The target was a bacterial nucleoside 2-deoxyribosyltransferase.

Target sequence: MKIYITAPFKDGDNKDEIEKICSIVRKSGFEEYCFVRDEKAFHNWHEMMQKAKEEIEKCDALLIEYDGPTHGRMIELGIAYSMNKKIIVITKQGTSIKDTVKGVADNIIEYKEFEDIIEPMSKLLSNWNVVLE

Starting minibinder sequence: NDEEEERYLEIQEEFVKKLEERAEAGASDEEIEREGFSFESEMAGEMDDWWIRMRMFRILMKKLRRLLRRRRQ

The two are predicted to dock like this:
Amino acid sequence: MKIYITAPFKDGDNKDEIEKICSIVRKSGFEEYCFVRDEKAFHNWHEMMQKAKEEIEKCDALLIEYDGPTHGRMIELGIAYSMNKKIIVITKQGTSIKDTVKGVADNIIEYKEFEDIIEPMSKLLSNWNVVLE
Amino acid sequence: NDEEEERYLEIQEEFVKKLEERAEAGASDEEIEREGFSFESEMAGEMDDWWIRMRMFRILMKKLRRLLRRRRQ
């Protein structure tokens, strides 16, 4: 199972936070793709969004870290939803999630620490791998 | 690292100054944006650190947006 990760790129230094999210998703048993980590060259905004669309299509699921949603990250969410991909929302405990995001999410996982998502994610992977027949 | 990032920032600043001169000479918004992306794509090939690469991209896009906004005033 391959998962497309969309996480906020903050003006402050959050390299370690993004890498931790990617590592924890991998420890949960998924193969991960993270756009801000993995892509490097574009010739225009259309090419950038086309690449994101192509990579979402290759994945089985999208994971979104719900931390101040941006227009770009909501577009990624909409692309995945329209392609019938599984949608996992992770969010800090106590965060208010917009109603439309709840409407497209297959699973919402609250965490105090990122490590809290490992067990729920592993269970999702186990359930999805059994769905063959 | 900080030292590598500072070097890329200097190169980017030099490019942005040239781009401002292009704008003053009458280059269109589309030409300015295209040239900005071309520069970023070329520089991305030189940067191994993904975080530095994405940070430089975002800084450049902010400078381009500011430049294009000023032309409309």

All structures and binding effects described here were computed rather than measured, and would need to be confirmed by experiment.

## Mutant 1: Asp49Glu and Trp51Ser

In the starting binder, Asp49 lay in a loop and formed a salt bridge with target Lys15, while Trp51 in helix 3 rested against target Phe9, Asp13 and Lys15. With Asp49Glu and Trp51Ser together, the modelled interaction got weaker, and the starting design remained the current lead. The mutant could not be placed reliably on the target. Losing the broad indole ring was a plausible cause, but the longer acidic side chain could also have contributed.

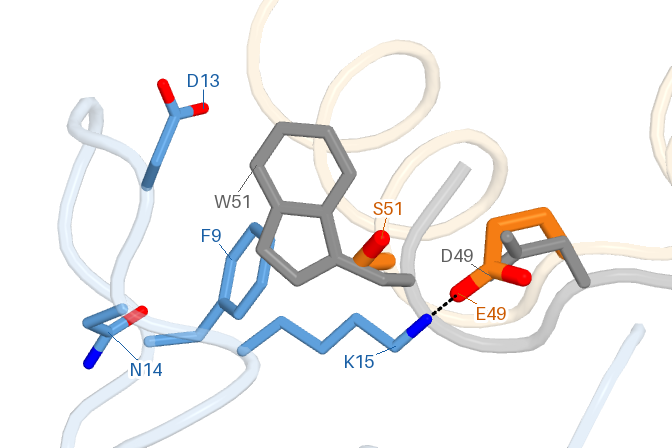
Asp49Glu and Trp51Ser near target Phe9, Asp13 and Lys15, with old side chains in gray, new ones in orange and target residues in blue. Throughout, dashed lines are the polar contacts of just the one model drawn; the description keeps to bonds found in a majority of the models.

## Mutant 2: Ser41Pro

Ser41Pro altered a residue in binder helix 2 that only grazed target Ala41, Phe42 and His43. The predicted effect was negative, and no dependable binding geometry emerged. Proline lacks the backbone NH needed for helical hydrogen bonding, so it probably disturbed the helix facing this target loop.

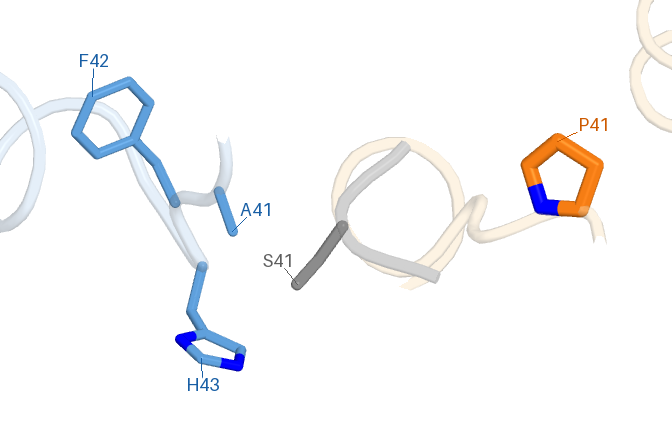
Ser41Pro, overlaid on the earlier design's pose, beside target Ala41, Phe42 and His43.

## Mutant 3: Glu40Arg and Arg53Val

Glu40Arg reversed a charge in binder helix 2, where the glutamate brushed target Ala41 and Phe42. Arg53Val shortened a helix 3 residue that lay against target Lys40. The pair made the modelled interaction much weaker and left the binder's position uncertain. Valine has less reach than arginine and is less suited to a helix, while a new positive charge might have repelled target Lys40. Neither explanation was tested alone.

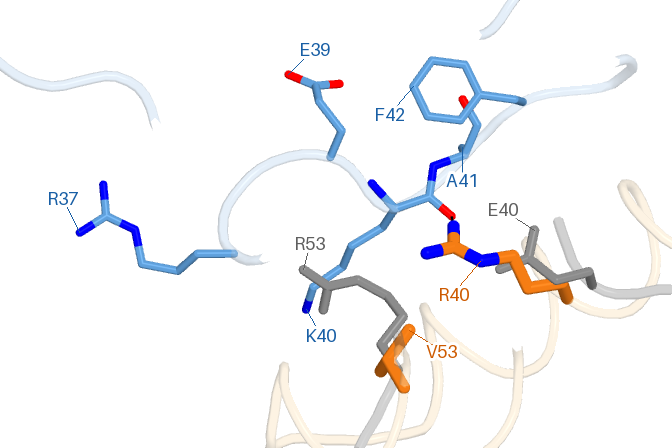
Glu40Arg and Arg53Val with target Arg37, Glu39, Lys40, Ala41 and Phe42.

## Mutant 4: Phe37Thr

Binder Phe37, in helix 2, lay along target Phe42, His43, Asn44 and Trp45. The replacement Phe37Thr had a strongly negative predicted effect. Although the new contacts could not be established, a small, polar, branched side chain was unlikely to cover the surface that the phenyl ring had occupied.

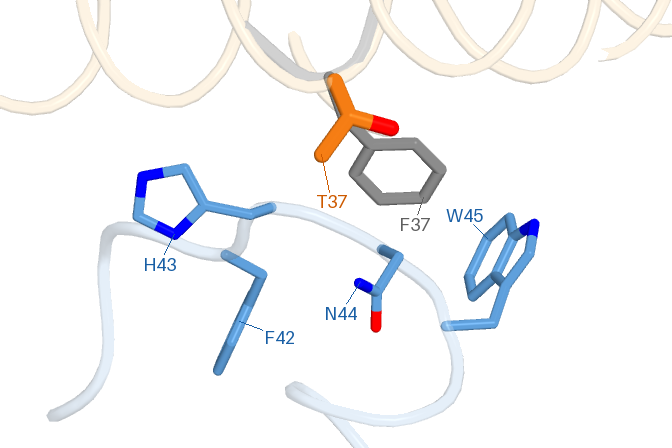
Phe37Thr, superimposed on the earlier design's pose, with target Phe42, His43, Asn44 and Trp45.

## Mutant 5: Arg58Lys

Arg58Lys kept the positive charge of a binder residue in helix 3. The arginine contacted target Phe9, hydrogen-bonded to its backbone and formed a salt bridge with target Asp11. The modelled interaction was essentially unchanged, and the replacement was not kept. Lysine preserved both contacts with Phe9, but the salt bridge disappeared, as did a hydrogen bond from binder Glu33 to target Trp45. Those lost bonds apparently contributed little, perhaps in part because binder Lys62 also paired with Asp11.

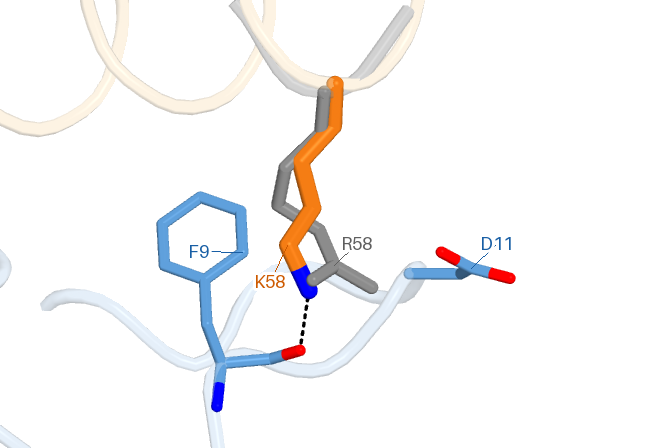
Arg58Lys beside target Phe9 and Asp11.

## Mutant 6: Ser41Arg

Ser41Arg put a long, charged side chain in place of the helix 2 serine that scarcely reached target Ala41, Phe42 and His43. The modelled interaction got stronger, and this mutant became the current lead. Arginine packed against those same residues and donated a hydrogen bond to the backbone of Phe42. Its length probably let it bridge a gap to the target loop, where an exposed carbonyl suited its guanidinium group.

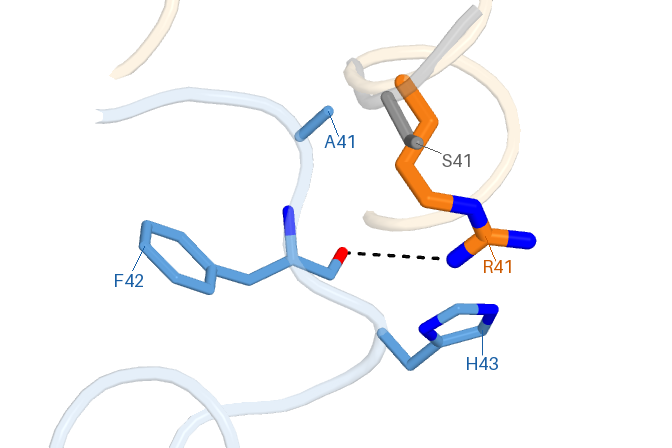
Ser41Arg with target Ala41, Phe42 and His43.

## Mutant 7: Phe37Tyr and Phe57Val

In the current lead, now carrying Arg41, binder Phe37 contacted target His43, Asn44 and Trp45, and binder Phe57 in helix 3 met target Trp45 and Met48. When Phe37Tyr and Phe57Val were combined, the predicted effect was strongly negative. No trustworthy arrangement of the complex was found. Both replacements altered rings next to Trp45, so disrupted packing there was a reasonable inference, though their separate effects were unresolved.

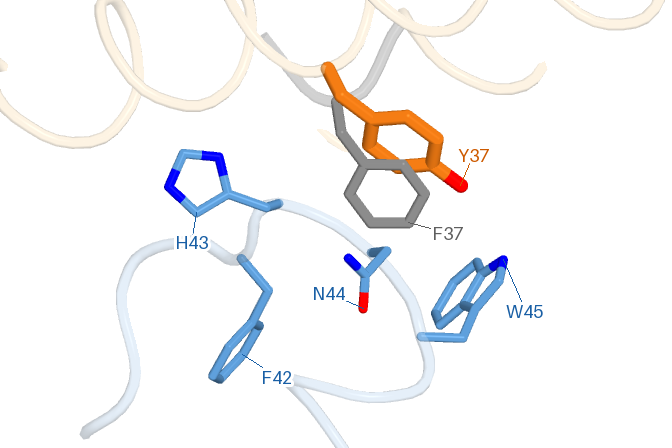
Phe37Tyr, one replacement of the pair, with target Phe42, His43, Asn44 and Trp45.

## Mutant 8: Trp51Ser

Trp51Ser was next made alone, removing the binder ring that touched target Phe9, Asp13 and Lys15. Relative to the current lead, the modelled interaction got weaker. Serine retained contact only with Lys15, while binder Arg55 gained a salt bridge to target Asp13. That new charge pair apparently did not make up for the lost aromatic packing. The result also suggested that Trp51Ser had contributed to the outcome of the first mutant.

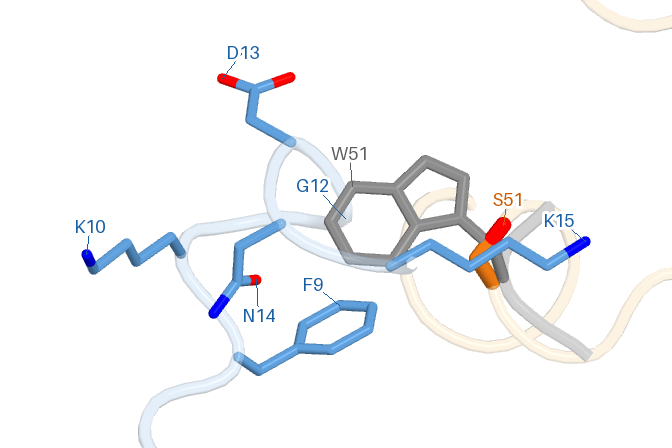
Trp51Ser among target Phe9, Lys10, Gly12, Asp13, Asn14 and Lys15.

## Mutant 9: Glu33Ile and Asp49Ala

Glu33Ile and Asp49Ala removed two acidic groups from the binder. In the current lead, Glu33 in helix 2 made only glancing contact with target Trp45, and Asp49 paired with target Lys15. A large negative effect was predicted.

Ile33 packed against Trp45, but Ala49 had no lasting target contact. Elsewhere, binder Phe37 gained contact with target Phe42, and binder Arg53 hydrogen-bonded to the backbone of target Arg37. However, binder Trp51 lost target Phe9 and Asp13, and binder Phe57 lost target Trp45. The missing salt bridge and aromatic contacts probably outweighed the gains, although neither replacement could be blamed individually.

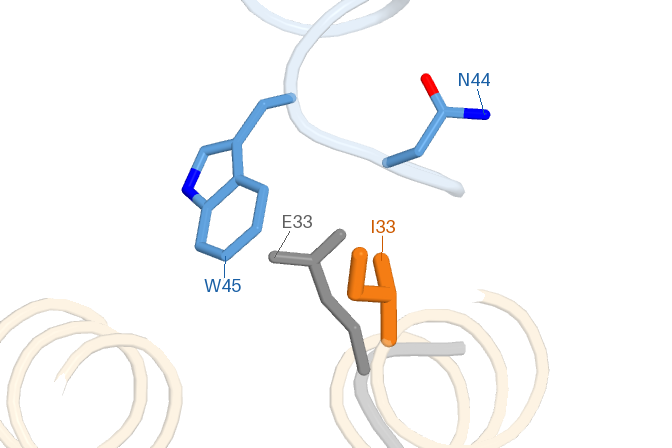
Glu33Ile, one replacement of the pair, beside target Asn44 and Trp45.

## Mutant 10: Phe37Tyr

On its own, Phe37Tyr added just a hydroxyl group to the binder ring lying against target His43, Asn44 and Trp45. The modelled interaction became much weaker, and the binder could not be positioned with confidence. This replacement was therefore sufficient for a large loss like that of mutant 7, leaving the cost of Phe57Val unknown. Together with the threonine result, it suggested a closely fitting site that favored an unsubstituted, nonpolar ring.

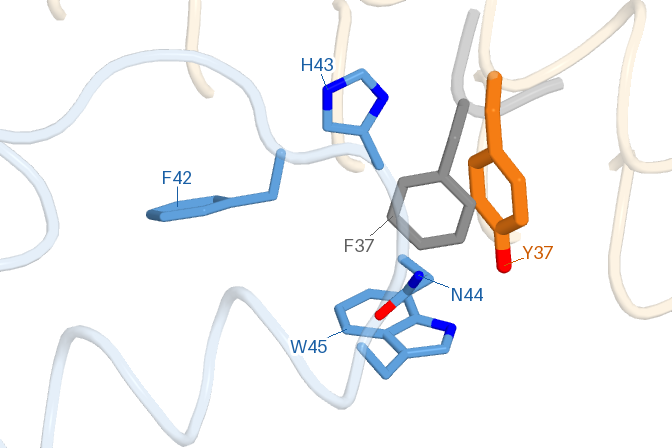
Phe37Tyr with target Phe42, His43, Asn44 and Trp45.

## Mutant 11: Trp50Arg

Binder Trp50, at the start of helix 3, nestled among target Phe9, Lys15, Ile18, Glu19, Val36 and Arg37, and hydrogen-bonded to Glu19. For Trp50Arg, the predicted effect was strongly negative, with no reliable model of the new contacts. Arginine could in principle have paired with Glu19, but it probably could not fill the space as the indole had. It would also have brought positive charge near target Lys15 and Arg37.

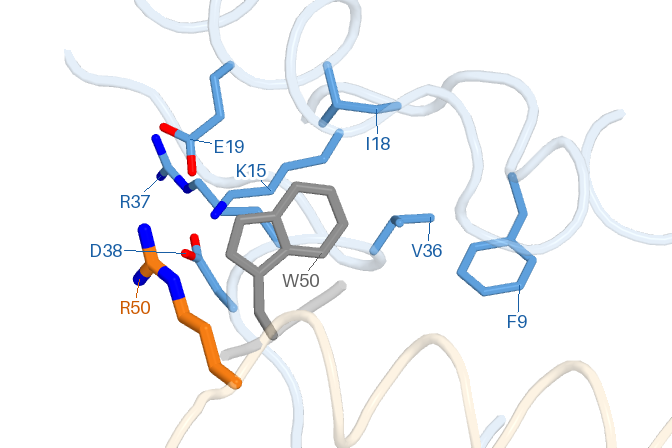
Trp50Arg surrounded by target Phe9, Lys15, Ile18, Glu19, Val36 and Arg37.

## Mutant 12: Met54Trp

One turn along helix 3, binder Met54 touched target Phe9 and Val36. Met54Trp exchanged its flexible chain for a large, rigid ring system. The predicted effect was positive, and Trp54 joined Arg41 in the current lead. Tryptophan kept the earlier contacts and also reached target Phe35 and Met48, suggesting that methionine had only partly filled a hydrophobic hollow.

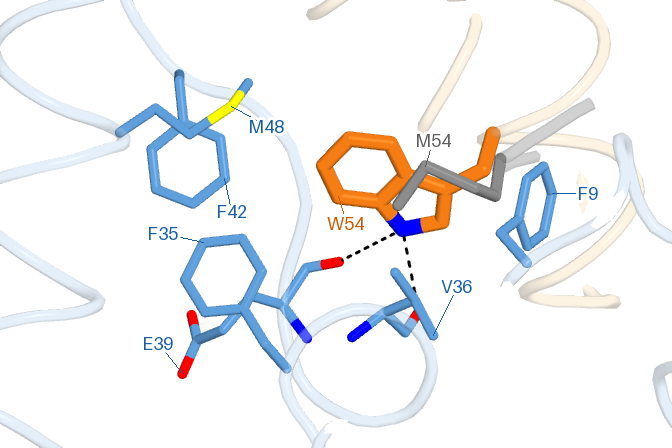
Met54Trp with target Phe9, Phe35, Val36, Glu39, Phe42 and Met48.

## Mutant 13: Glu33Arg and Phe57Tyr

Glu33Arg reversed the charge of the binder residue that skimmed target Trp45, while Phe57Tyr added a hydroxyl to the binder ring against target Trp45 and Met48. The result was a much weaker modelled interaction, with the placement of the binder in doubt. The hydroxyl might have been poorly tolerated in this nonpolar patch, as at binder position 37, but the arginine could equally have been responsible.

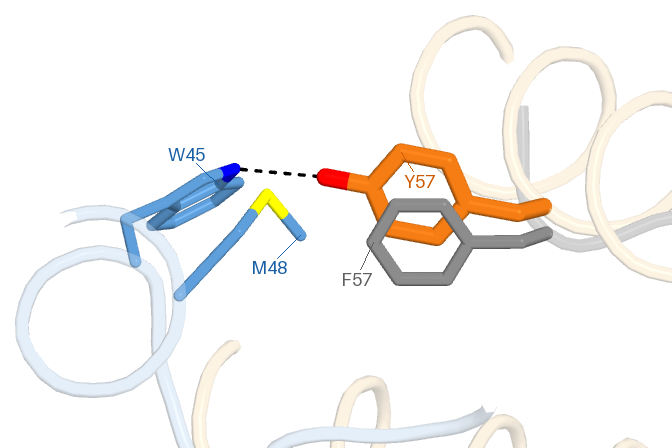
Phe57Tyr, one replacement of the pair, next to target Trp45 and Met48.

## Mutant 14: Arg41Lys

Binder Arg41 lay against target Ala41, Phe42 and His43, and Arg41Lys preserved its charge while changing its tip. The predicted effect was negative, so arginine stayed. Lysine contacted target Ala41 and His43 and hydrogen-bonded to the latter, but no longer packed against Phe42. A close approach of like charges, between binder Arg53 and target Lys40, also disappeared. Since the mutant fared worse despite that relief, the reach and flat guanidinium group of Arg41 seemed to matter beyond charge alone.

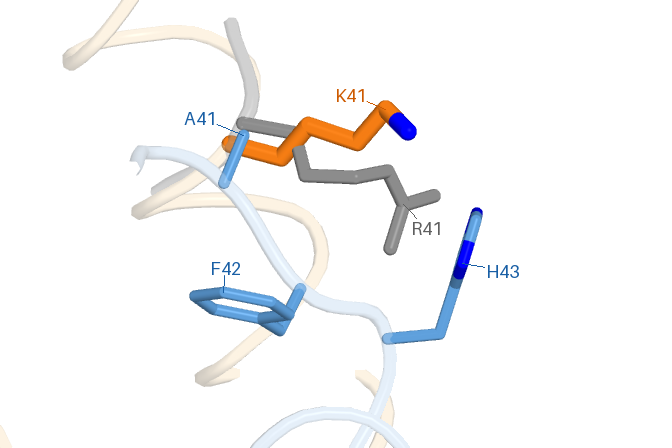
Arg41Lys beside target Ala41, Phe42 and His43.

## Mutant 15: Glu21Gly and Glu40Asn

Glu21Gly changed a residue in binder helix 1 that had no persistent target contact, and Glu40Asn changed the helix 2 residue that brushed target Ala41 and Phe42. Together they made the modelled interaction stronger, and both were carried into the current lead.

Gly21 still made no lasting contact, and Asn40 only grazed target Ala41. Elsewhere, binder Trp54 gained contact with target Glu39, and the charges of binder Arg53 and target Lys40 no longer lay close together. A small adjustment of the interface might have helped, but the replaced residues' own contacts did not explain the gain, and neither could be credited alone.

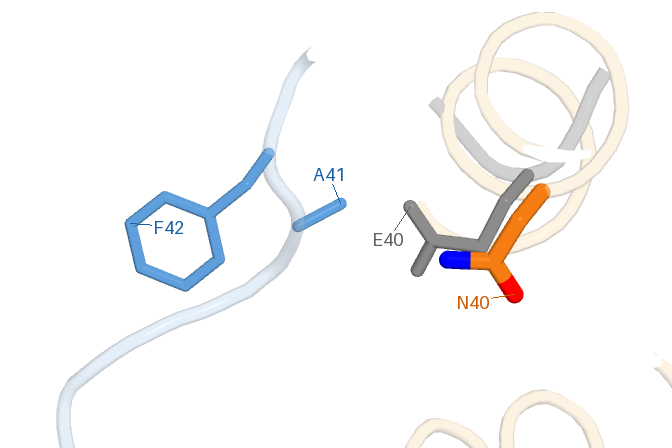
Glu40Asn, one replacement of the pair, near target Ala41 and Phe42.

## Mutant 16: Met43Glu

Met43Glu introduced a charge in binder helix 2, at a methionine with no consistent contact with the target. The modelled interaction got weaker, and the current lead was retained. Glutamate likewise did not engage the target, although binder Arg53 gained a hydrogen bond to the backbone of target Glu39. The contacts did not account for the loss; methionine may have helped the binder's own helices pack together.

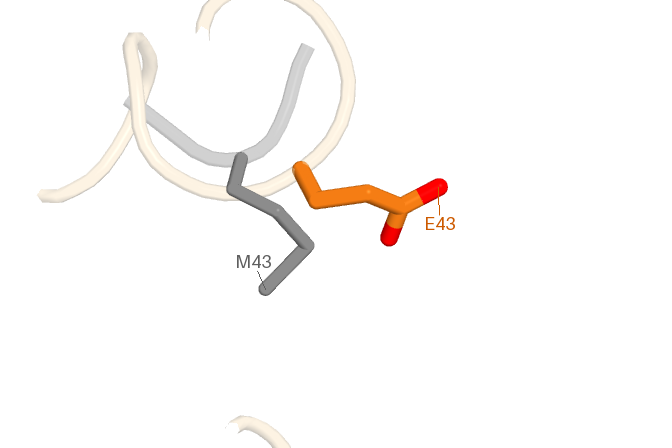
Met43Glu in the binder, with no target residue near enough to be drawn.

## The final design and what the predictions favored

The best design was mutant 15, which carried Glu21Gly, Glu40Asn, Ser41Arg and Met54Trp. Its modelled interaction was much stronger than that of the starting binder, and its interface was predicted with confidence.

Final minibinder sequence: NDEEEERYLEIQEEFVKKLEGRAEAGASDEEIEREGFSFNREMAGEMDDWWIRWRMFRILMKKLRRLLRRRRQ

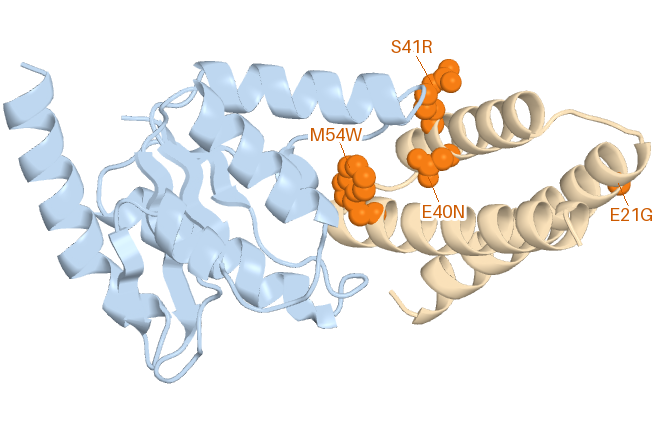
The final complex, with the target in pale blue, the binder in pale orange and side chains that differ from the start as orange spheres.

The predictions favored an aromatic binding face. Binder Trp50 occupied the site around target Ile18, Glu19 and Val36, Trp54 reached the hydrophobic surface of target Phe9, Phe35, Val36 and Met48, and tryptophan was preferred to serine at binder position 51, beside target Lys15. Along target Ala41 to Trp45, the preferred binder residues were phenylalanine at position 37 and arginine at position 41. Binder Phe57 and Met61 also covered target Trp45, though neither was tested alone.

Around this core, binder Arg55 paired with target Asp13, and binder Arg58 and Lys62 with target Asp11, suggesting that basic side chains suited this acidic loop. Lysine served about as well as arginine at position 58.

The predictions argued against small or charged substitutes for the binder's interface rings, a hydroxyl on Phe37, proline or lysine at position 41, and glutamate at position 43. They also disfavored the paired replacements involving binder Glu33, Asp49, Arg53 or Phe57. Overall, they favored keeping the existing rings and enlarging side chains where more target surface lay within reach, as at binder positions 41 and 54.